Target: Transcriptional regulator SbtR-like C-terminal domain-containing protein, from Virgisporangium aliadipatigenens: MEADMTGQLEQLTSDVVALTKERDAGKALGDFFVKLVLHHPEEATFAASGEDSSLRQALAVLLQRAQRGGTMRKDIGVDDLLLLAVGAVAAVGHAGEDESARRRTVTVFRDGLKGRRLSRGR

Starting antibody Fv, numbered sequentially along each chain (H: is heavy, L: is light): VH: EVQLVESGGGLVQPGGSLRLSCAASGFTLSKYFIHWVRQAPGKGLEWVASIFKNLNLIYYADSVKGRFTISADTSKNTAYLQMNSLRAEDTAVYYCARDTKFYSGRPFIGLAYWGQGTLVTVSS VL: DIQMTQSPSSLSASVGDRVTITCRASQSADDDLAWYQQKPGKAPKLLIYSVDTRQSGVPSRFSGSRSGTDFTLTISSLQPEDFATYYCQQGDGDPGSGTFGQGTKVEIK

Folding the sequences together gives this model.
């Protein structure tokens, strides 16, 4: 029997709301991104497809705090964050059962949230 | 049509209390940040408090922390500002306001919808 | 902890003039800045958000721009209905809150 998606989404939302109170919002967001990709891939996909989910709303708040703290790139919004999470879920899936490869992969995606802008038109 | 209507202002003595209401129509209040912004006579705008009811996110200006409480009742689509221990410097027109839209894409601030305000006078 | 310094505090201008109002942030700030117009006895009206995006129904003579920590509202050709007080607002790090500039009163010369 599959886990209750609604209950998992509510818990993740509560976790993110608590993280909006952290002094280092950038670290909090990065750590949550890794957790979301590695342990909650279905919820990540749902949040990326849902227009008005509470998890999306909470992530938007945390992202804004992280950007203001100066450690998170400022040229992305919550839609971009969730697209990256879904992309990371897919990439991690190709690593199969190799846990160190899965962690390395998601870590590269997470670090890209702090990364330098590439030369692209805005 | 989005509307915000404040009520509950009036004359009160220092140390007294008032409760302001912000009745919303044309949108679901709990899905947006709702703000109280005040303006003392002849002065500029001062942000007071904000609530995002769906996430129970609440913020206060330092000048009102511990004295004012913002809340919302989803079933009535109404936000409230409970003001206790009122002082003369709290005398102002109190506006409620709503953001342009919910966080999507880039974060931003912008209060597109305002009520017409309710006057609070704190004097002896 | 960003302070916004709005200048000038007042100015006199004639219909048809180009008017420029500046808000300066005390430190590096993002694009979370809005401009408001307020006439006596009325609620503020949002003109510009995200530095340079006009709110629906705002005439094209209003524009916003940024250079570093300086944010500018420009009225390209002042109209009689534009005599008012203008405020900027910068987000303070907490969503839904923000610091207002002290205002700029635009008066008829």
């Amino acid at each position: 029997m599959e886990a209750d998606m609604t209950g998992q989404l509510e818990q993740l939302t509560s976790d993110v709301v608590a993280l909006t109170k952290e002094r280092d919002a950038g670290k909090a967001l990065g750590d949550f991104f890794v957790k979301l990709v590695l342990h909650h891939p279905e919820e990540a996909t749902f949040a990326a497809s849902g227009e008005d989910s509470s998890l999306r709303q909470a992530l938007a708040v945390l992202l804004q705090r992280a950007q203001r703290g100066g450690t998170m790139r400022k040229d992305i919004g919550v839609d971009d964050l969730l697209l990256l999470a879904v992309g990371a879920v897919a990439a991690v899936g190709h690593a199969g059962e190799d846990e160190s490869a899965r962690r390395r992969t998601v870590t590269v995606f997470r670090d890209g949230l702090k990364g330098r802008r590439l030369s692209r038109g805005r | 049509e989005v509307q915000l209507v404040e009520s509950g202002g009036g004359l009160v003595q220092p140390g007294g209390s008032l409760r302001l209401s912000c009745a919303a129509s044309g949108f679901t209040l709990s899905k947006y940040f709702i703000h109280w912004v005040r303006q003392a006579p002849g002065k500029g705008l001062e942000w007071v408090a904000s609530i995002f009811k769906n996430l129970n996110l609440i913020y206060y200006a330092d000048s009102v922390k511990g004295r004012f409480t913002i809340s919302a009742d989803t079933s009535k689509n109404t936000a409230y500002l409970q003001m206790n221990s009122l002082r003369a410097e709290d005398t102002a027109v109190y506006y409620c306001a709503r953001d342009t839209k919910f966080y999507s894409g880039r974060p931003f601030i912008g209060l597109a919808y305002w009520g017409q305000g309710t006057l609070v006078t704190v004097s002896s | 902890d960003i302070q916004m310094t709005q200048s000038p505090s007042s100015l006199s201008a004639s219909v048809g003039d180009r008017v420029t109002i500046t808000c300066r942030a005390s430190q590096s700030a993002d694009d979370d800045l809005a401009w408001y117009q307020q006439k006596p006895g009325k609620a503020p009206k949002l003109l510009i958000y995200s530095v340079d995006t006009r709110q629906s129904g705002v005439p094209s003579r209003f524009s916003g721009s940024r250079s570093g920590t300086d944010f500018t509202l420009t009225i390209s050709s002042l109209q009689p209905e534009d005599f008012a007080t203008y405020y900027c607002q910068q987000g303070d790090g907490d969503p839904g809150s923000g610091t207002f500039g002290q205002g700029t009163k635009v008066e008829i010369k």

Nothing here is measured: the structures are model-generated, and the effects on binding are predictions made by scoring those modelled interfaces.

### Candidate 1: H:F33V, H:L57R, H:Y103M, L:D92E

This candidate is predicted to destabilize the complex severely, so the starting design stays the incumbent. In that design, H:L57 (CDR-H2) rests against target V61, which H:F33 (CDR-H1) also touches lightly. H:Y103 (CDR-H3) covers target A60 and Q64, and L:D92 (CDR-L3) grazes target R68. With all four mutations, the model can't place the new side chains reliably. One likely contributor is H:L57R, which puts a charged side chain where a nonpolar one met a valine, but the four aren't separated.

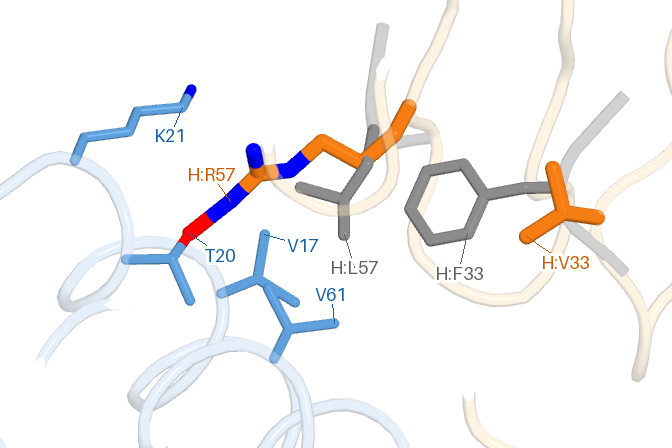
Close-up of H:L57R and H:F33V, with the old side chains in gray, the new ones in orange and target residues V17, T20, K21 and V61 in blue. The close-ups each come from a single predicted structure, whose polar contacts are dashed; only those that persist from model to model count as bonds in the text.

### Candidate 2: H:Y103L, L:G91F

Predicted affinity increases, and both mutations are carried forward. H:Y103 sits in CDR-H3 against target A60 and Q64; the smaller H:L103 makes only light contact with target Q57, A60 and V78. In CDR-L3, L:F91 touches target R68 about as lightly as the glycine did. On paper the contacts get thinner, so they don't explain the gain, and the pair can't be split.

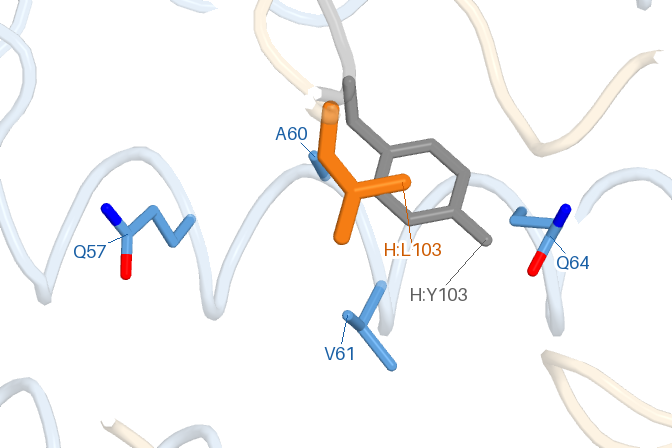
Close-up of H:Y103L near target residues Q57, A60, V61 and Q64.

### Candidate 3: H:S104I, H:F108M, L:D94G

This one ranks lower than the incumbent and is dropped. L:D94 (CDR-L3) forms a salt bridge with target R65. Glycine has no side chain to do that, though the backbone of L:G94 now hydrogen-bonds to target R68. In CDR-H3, H:F108 gives up a slight contact with target Q64, and position 104 has no steady target contact before or after. H:I109 gains a contact with target R68. Losing the acid beside an arginine probably costs something, but the mutations came together.

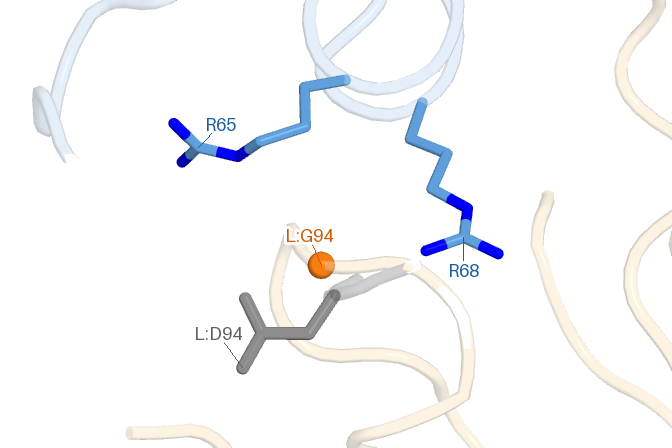
Close-up of L:D94G beside target residues R65 and R68.

### Candidate 4: H:F52Y, H:P107G, L:D32N, L:P95R

Predicted binding is far weaker, and the incumbent holds. There, L:D32 (CDR-L1) lies against target R68 and forms a salt bridge with it. H:F52 (CDR-H2) covers target Q57, H:P107 (CDR-H3) covers Q64, and L:P95 (CDR-L3) covers V61. None of the four replacements is placed with confidence. L:D32N keeps a similar size but loses the negative charge that pairs with R68, a plausible part of the loss.

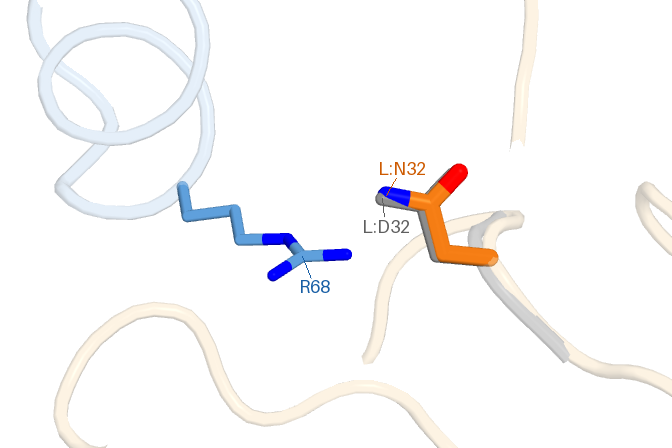
Close-up of L:D32N, the variant laid onto the earlier design's pose, with target residue R68.

### Candidate 5: H:L55N, H:F102K, L:D32R

Again the complex is predicted to be strongly destabilized, and nothing is kept. H:L55 (CDR-H2) reaches target V17, Q57 and A58, while H:F102 (CDR-H3) rests on Q57. The modelled interface becomes unreliable at all three mutated positions. L:D32R swaps a partner of target R68 for a side chain of the same charge as R68, so repulsion is a reasonable suspicion, though not an isolated cause.

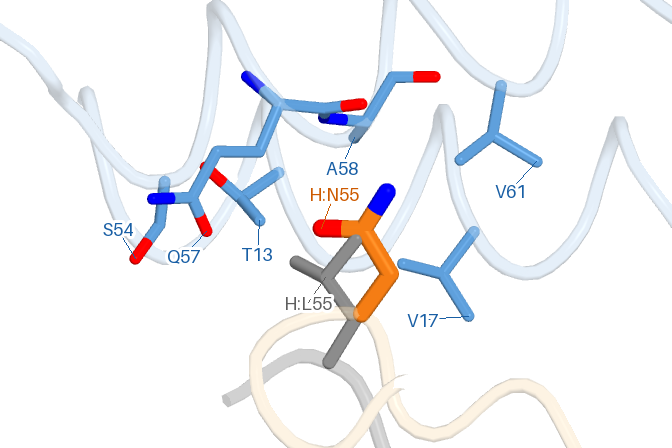
Close-up of H:L55N, the variant laid onto the earlier design's pose, with target residues T13, V17, S54, Q57, A58 and V61.

### Candidate 6: H:S104R, H:P107S, H:I109D, L:D92G

This candidate ranks higher and becomes the incumbent with all four mutations. Two CDR-H3 positions that had no steady target contact now form salt bridges: H:R104 with target D79, and H:D109 with target R68. H:S107 trades the proline's contact with target Q64 for slight ones with Q67 and K74. L:G92 loses a light touch on R68, and the unchanged H:F52 now reaches V61. The two new pairs of opposite charges probably help, but the group is untested piece by piece.

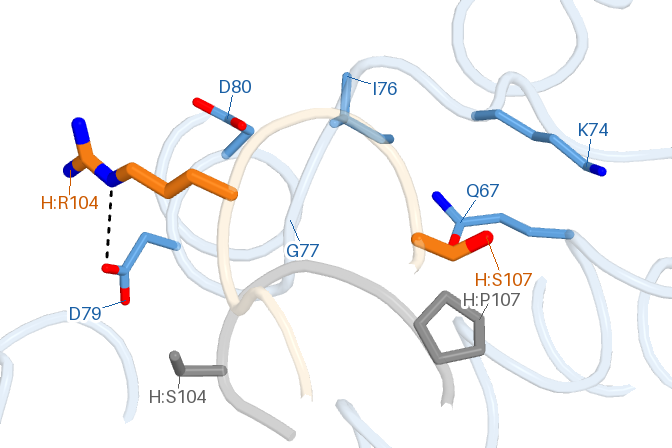
Close-up of H:P107S and H:S104R, the old binder laid onto the new pose, with target residues Q67, K74, I76, G77, D79 and D80.

### Candidate 7: H:F33W, H:N54D, H:L55F

Predicted affinity decreases sharply, so the incumbent is unchanged. In it, H:N54 (CDR-H2) hydrogen-bonds to target Q57, its neighbor H:L55 covers target V17, Q57 and A58, and H:F33 (CDR-H1) brushes V61. The model loses confidence in all three new side chains. H:L55F stays nonpolar, so greasiness alone evidently isn't enough to rescue this group; the larger ring may fit poorly.

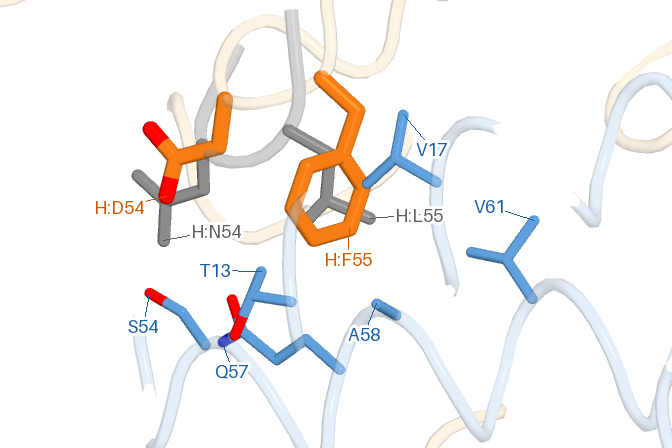
Close-up of H:L55F and H:N54D with target residues T13, V17, S54, Q57, A58 and V61.

### Candidate 8: H:K31H, H:L57Y, L:D94W

The candidate falls far below the incumbent and is discarded. H:K31 (CDR-H1) has a salt bridge with target D52, H:L57 (CDR-H2) lies against target V17, and L:D94 (CDR-L3) has a slight contact with R68. No replacement settles into a dependable position. Histidine is mostly uncharged at neutral pH, so H:K31H likely weakens the pairing with D52, but the two bulky aromatics could matter just as much.

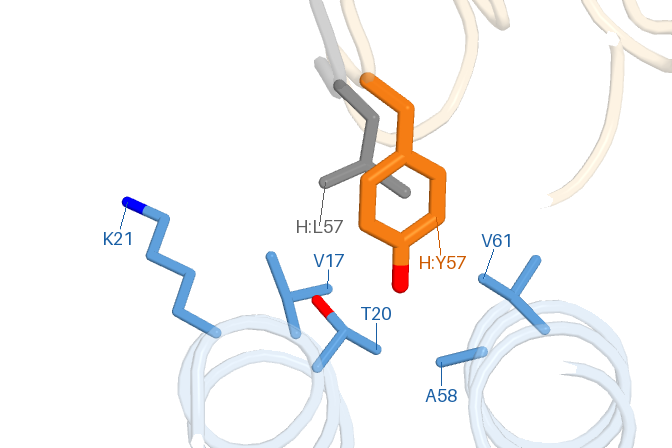
Close-up of H:L57Y with target residues V17, T20, K21, A58 and V61.

### Candidate 9: H:F52W, H:R106P

Predicted binding is weaker, and neither mutation is kept. Curiously, H:W52 (CDR-H2) keeps the contact with target V61 and adds both packing and a hydrogen bond to target Q57. H:R106 (CDR-H3) only skims target K74 and D75, and H:P106 does much the same with D75 and I76. The listed contacts don't account for the drop: more contacts at one position needn't mean a better score.

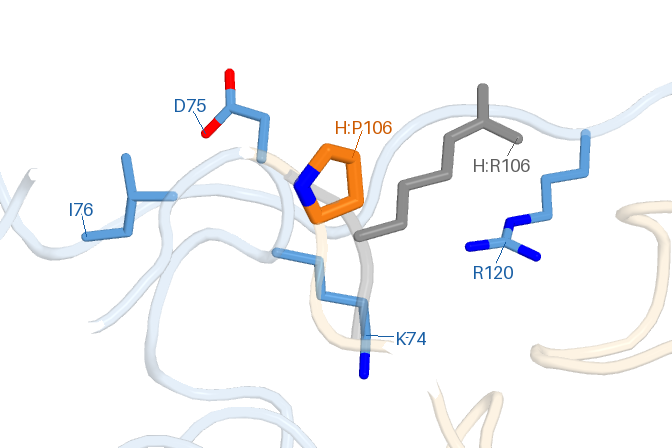
Close-up of H:R106P with target residues K74, D75, I76 and R120.

### Candidate 10: H:S30G, H:F102I, H:R106P

Here the complex is predicted to be more stable than the incumbent, and all three mutations go forward. H:P106 now sits firmly against target D75. H:G30 (CDR-H1) gains a light touch on target Q57, while position 102 (CDR-H3) has no steady target contact with either residue. H:R106P was also in the losing candidate 9, so its effect seems to depend on its company, and H:F52W becomes the likelier culprit there.

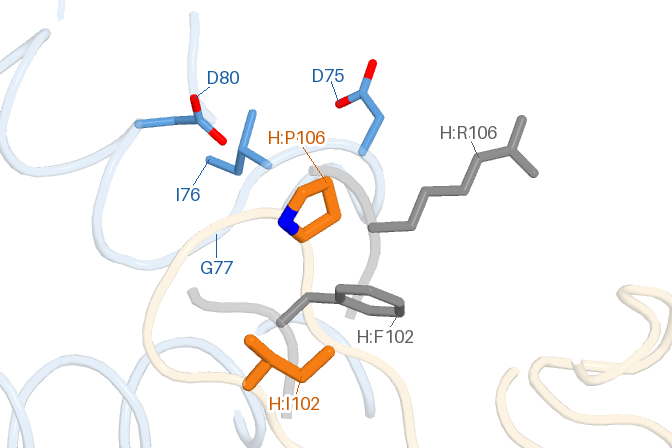
Close-up of H:R106P and H:F102I, the old binder laid onto the new pose, with target residues D75, I76, G77 and D80.

### Candidate 11: H:L55Y, H:R104P

Much weaker binding is predicted, and the incumbent survives. H:L55 still covers target V17, Q57 and A58, and H:R104 still has its salt bridge with target D79. Neither replacement is modelled with confidence. Proline can't supply the positive charge that pairs with D79, which probably hurts; H:L55Y may add to the damage.

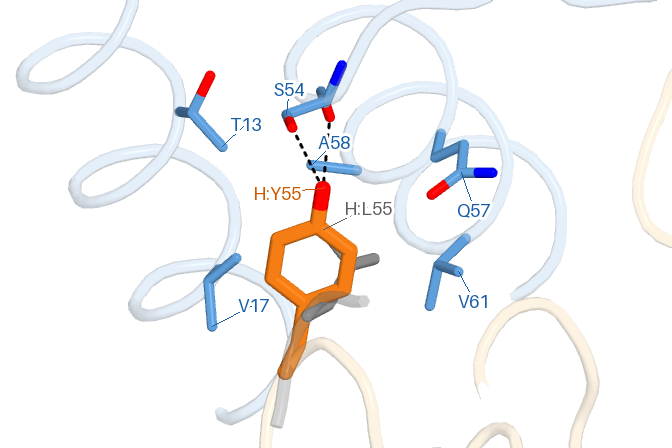
Close-up of H:L55Y with target residues T13, V17, S54, Q57, A58 and V61.

### Candidate 12: H:F33Y, H:F52M, H:R104T, H:D109N

By a large margin, this candidate ranks lower, and it is set aside. In the incumbent, H:F33 and H:F52 contact target V61, with H:F52 also on Q57. H:R104 pairs with target D79, and H:D109 pairs with R68 while also hydrogen-bonding to Q64. All four new side chains lack a trustworthy placement. Two charged residues become neutral at once, a likely share of the loss, but the two aromatic positions change too.

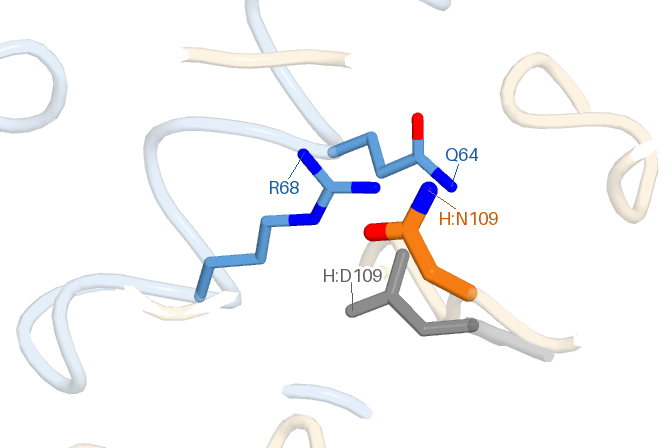
Close-up of H:D109N, the variant laid onto the earlier design's pose, with target residues Q64 and R68.

### Candidate 13: H:S107P, L:G93I, L:G96Q

Predicted affinity increases, and this becomes the incumbent. H:S107P restores the starting design's proline, which now covers target Q64 and Q67 in place of the serine's hydrogen bond to Q67. In CDR-L3, backbone hydrogen bonds from positions 93 and 94 to target R65 and R68 disappear, and L:Q96 has no steady contact. Elsewhere, H:D99 gains a salt bridge with R68, and H:I102 now meets target A60 and V61. That nonpolar contact plausibly helps, though no single mutation can be credited.

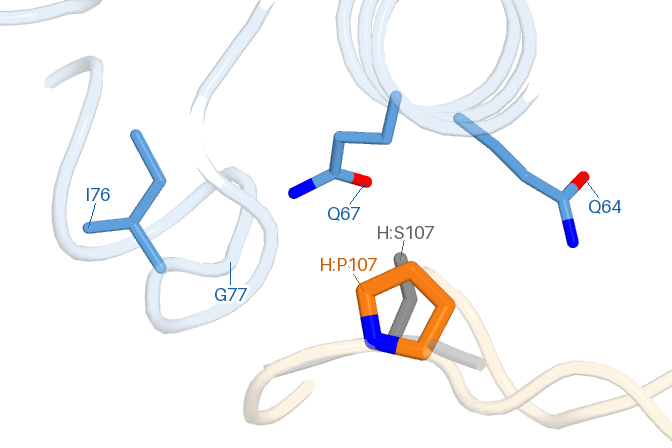
Close-up of H:S107P with target residues Q64, Q67, I76 and G77.

### Candidate 14: H:G30A, L:D52Q

This pair ranks lower, so the incumbent keeps its glycine and aspartate. H:A30 touches target Q57 as lightly as H:G30 does, and position 52 in CDR-L2 has no steady target contact either way. The contacts offer no explanation for the drop.

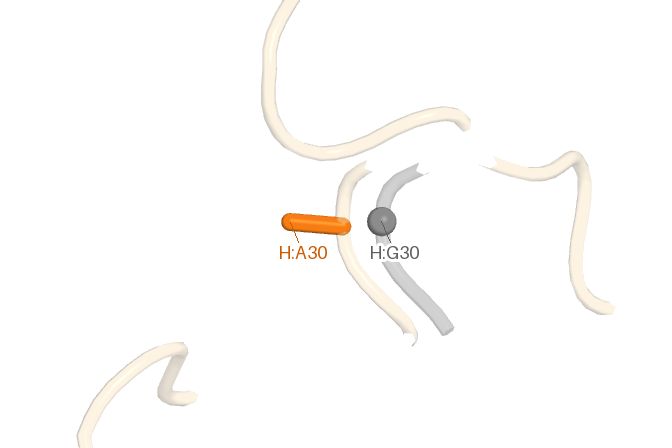
Close-up of H:G30A, with no target residue close enough to be drawn.

### Candidate 15: L:D31Q, L:F91D

Predicted binding is far weaker, and both mutations are rejected. L:F91 lies against target R68, but L:D91 makes only slight contact with it and forms no salt bridge. L:Q31 (CDR-L1) shifts a light touch from target K74 to R68. Elsewhere, H:F52 loses target Q57 and H:L103 loses D52 and R56, despite a new salt bridge from H:R104 to D79. Losing the broad aromatic surface over R68 is a likely factor, not a proven one.

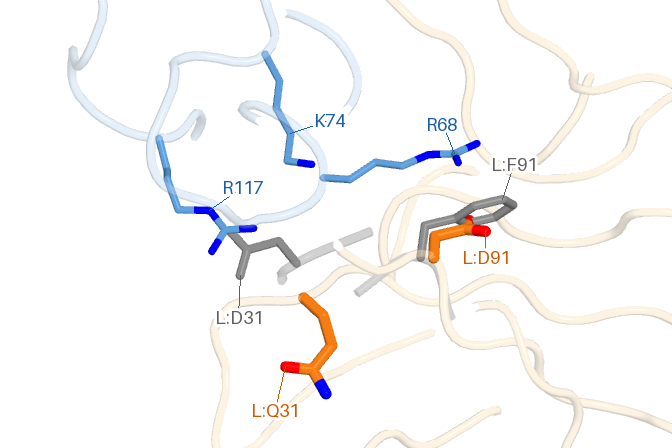
Close-up of L:F91D and L:D31Q with target residues R68, K74 and R117.

### Where it ends up

The best design overall is candidate 13, whose predicted affinity is far higher than that of the start.

Final design: VH: EVQLVESGGGLVQPGGSLRLSCAASGFTLGKYFIHWVRQAPGKGLEWVASIFKNLNLIYYADSVKGRFTISADTSKNTAYLQMNSLRAEDTAVYYCARDTKILRGPPFDGLAYWGQGTLVTVSS VL: DIQMTQSPSSLSASVGDRVTITCRASQSADDDLAWYQQKPGKAPKLLIYSVDTRQSGVPSRFSGSRSGTDFTLTISSLQPEDFATYYCQQFGIDPQSGTFGQGTKVEIK

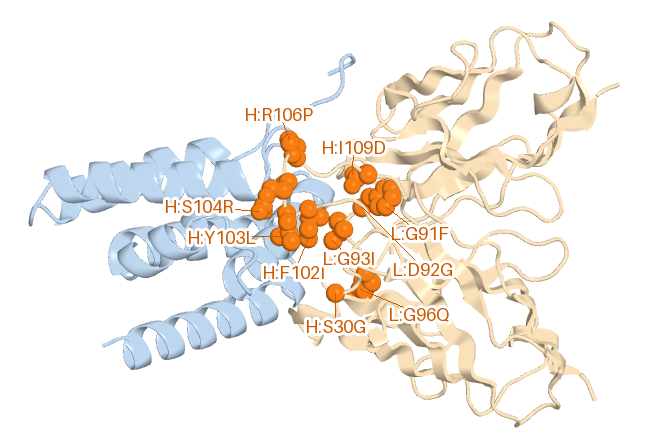
The whole final complex, with the target in pale blue, the binder in pale orange and the side chains that differ from the start as orange spheres.

### What this target wants from a binder

The predictions favor a nonpolar heavy-chain core over the target's V17, Q57, A58 and V61. H:L55 and H:L57 do best as leucines: asparagine, phenylalanine and tyrosine at 55, and arginine and tyrosine at 57, all appear in candidates that lose badly. H:F33 and H:F52 also look best left as phenylalanine, since even other aromatics there come with losses. Every one of those tests included other mutations, so this is a consistent pattern rather than proof.

Around that core, charge should complement charge. Positive side chains at H:31 and H:104 suit the target's acids; in the final model both pair with D52, although H:R104 also sits near the like-charged R56. Acids at H:99 and H:109 pair with target R68, and L:D30 and L:D32 pair with K74. Neutral or reversed replacements at H:104, H:109 and L:32 feature only in losing candidates, once those charges are in place.

At the edges, H:P106 and H:P107 cover target D75, I76, Q64 and Q67, and L:F91 covers R68. Proline at H:106 has both lost and won, so its value depends on context. What to avoid, on these predictions, is polar or oversized side chains in the leucine positions, loss of a paired charge, and the assumption that an extra contact always means stronger binding.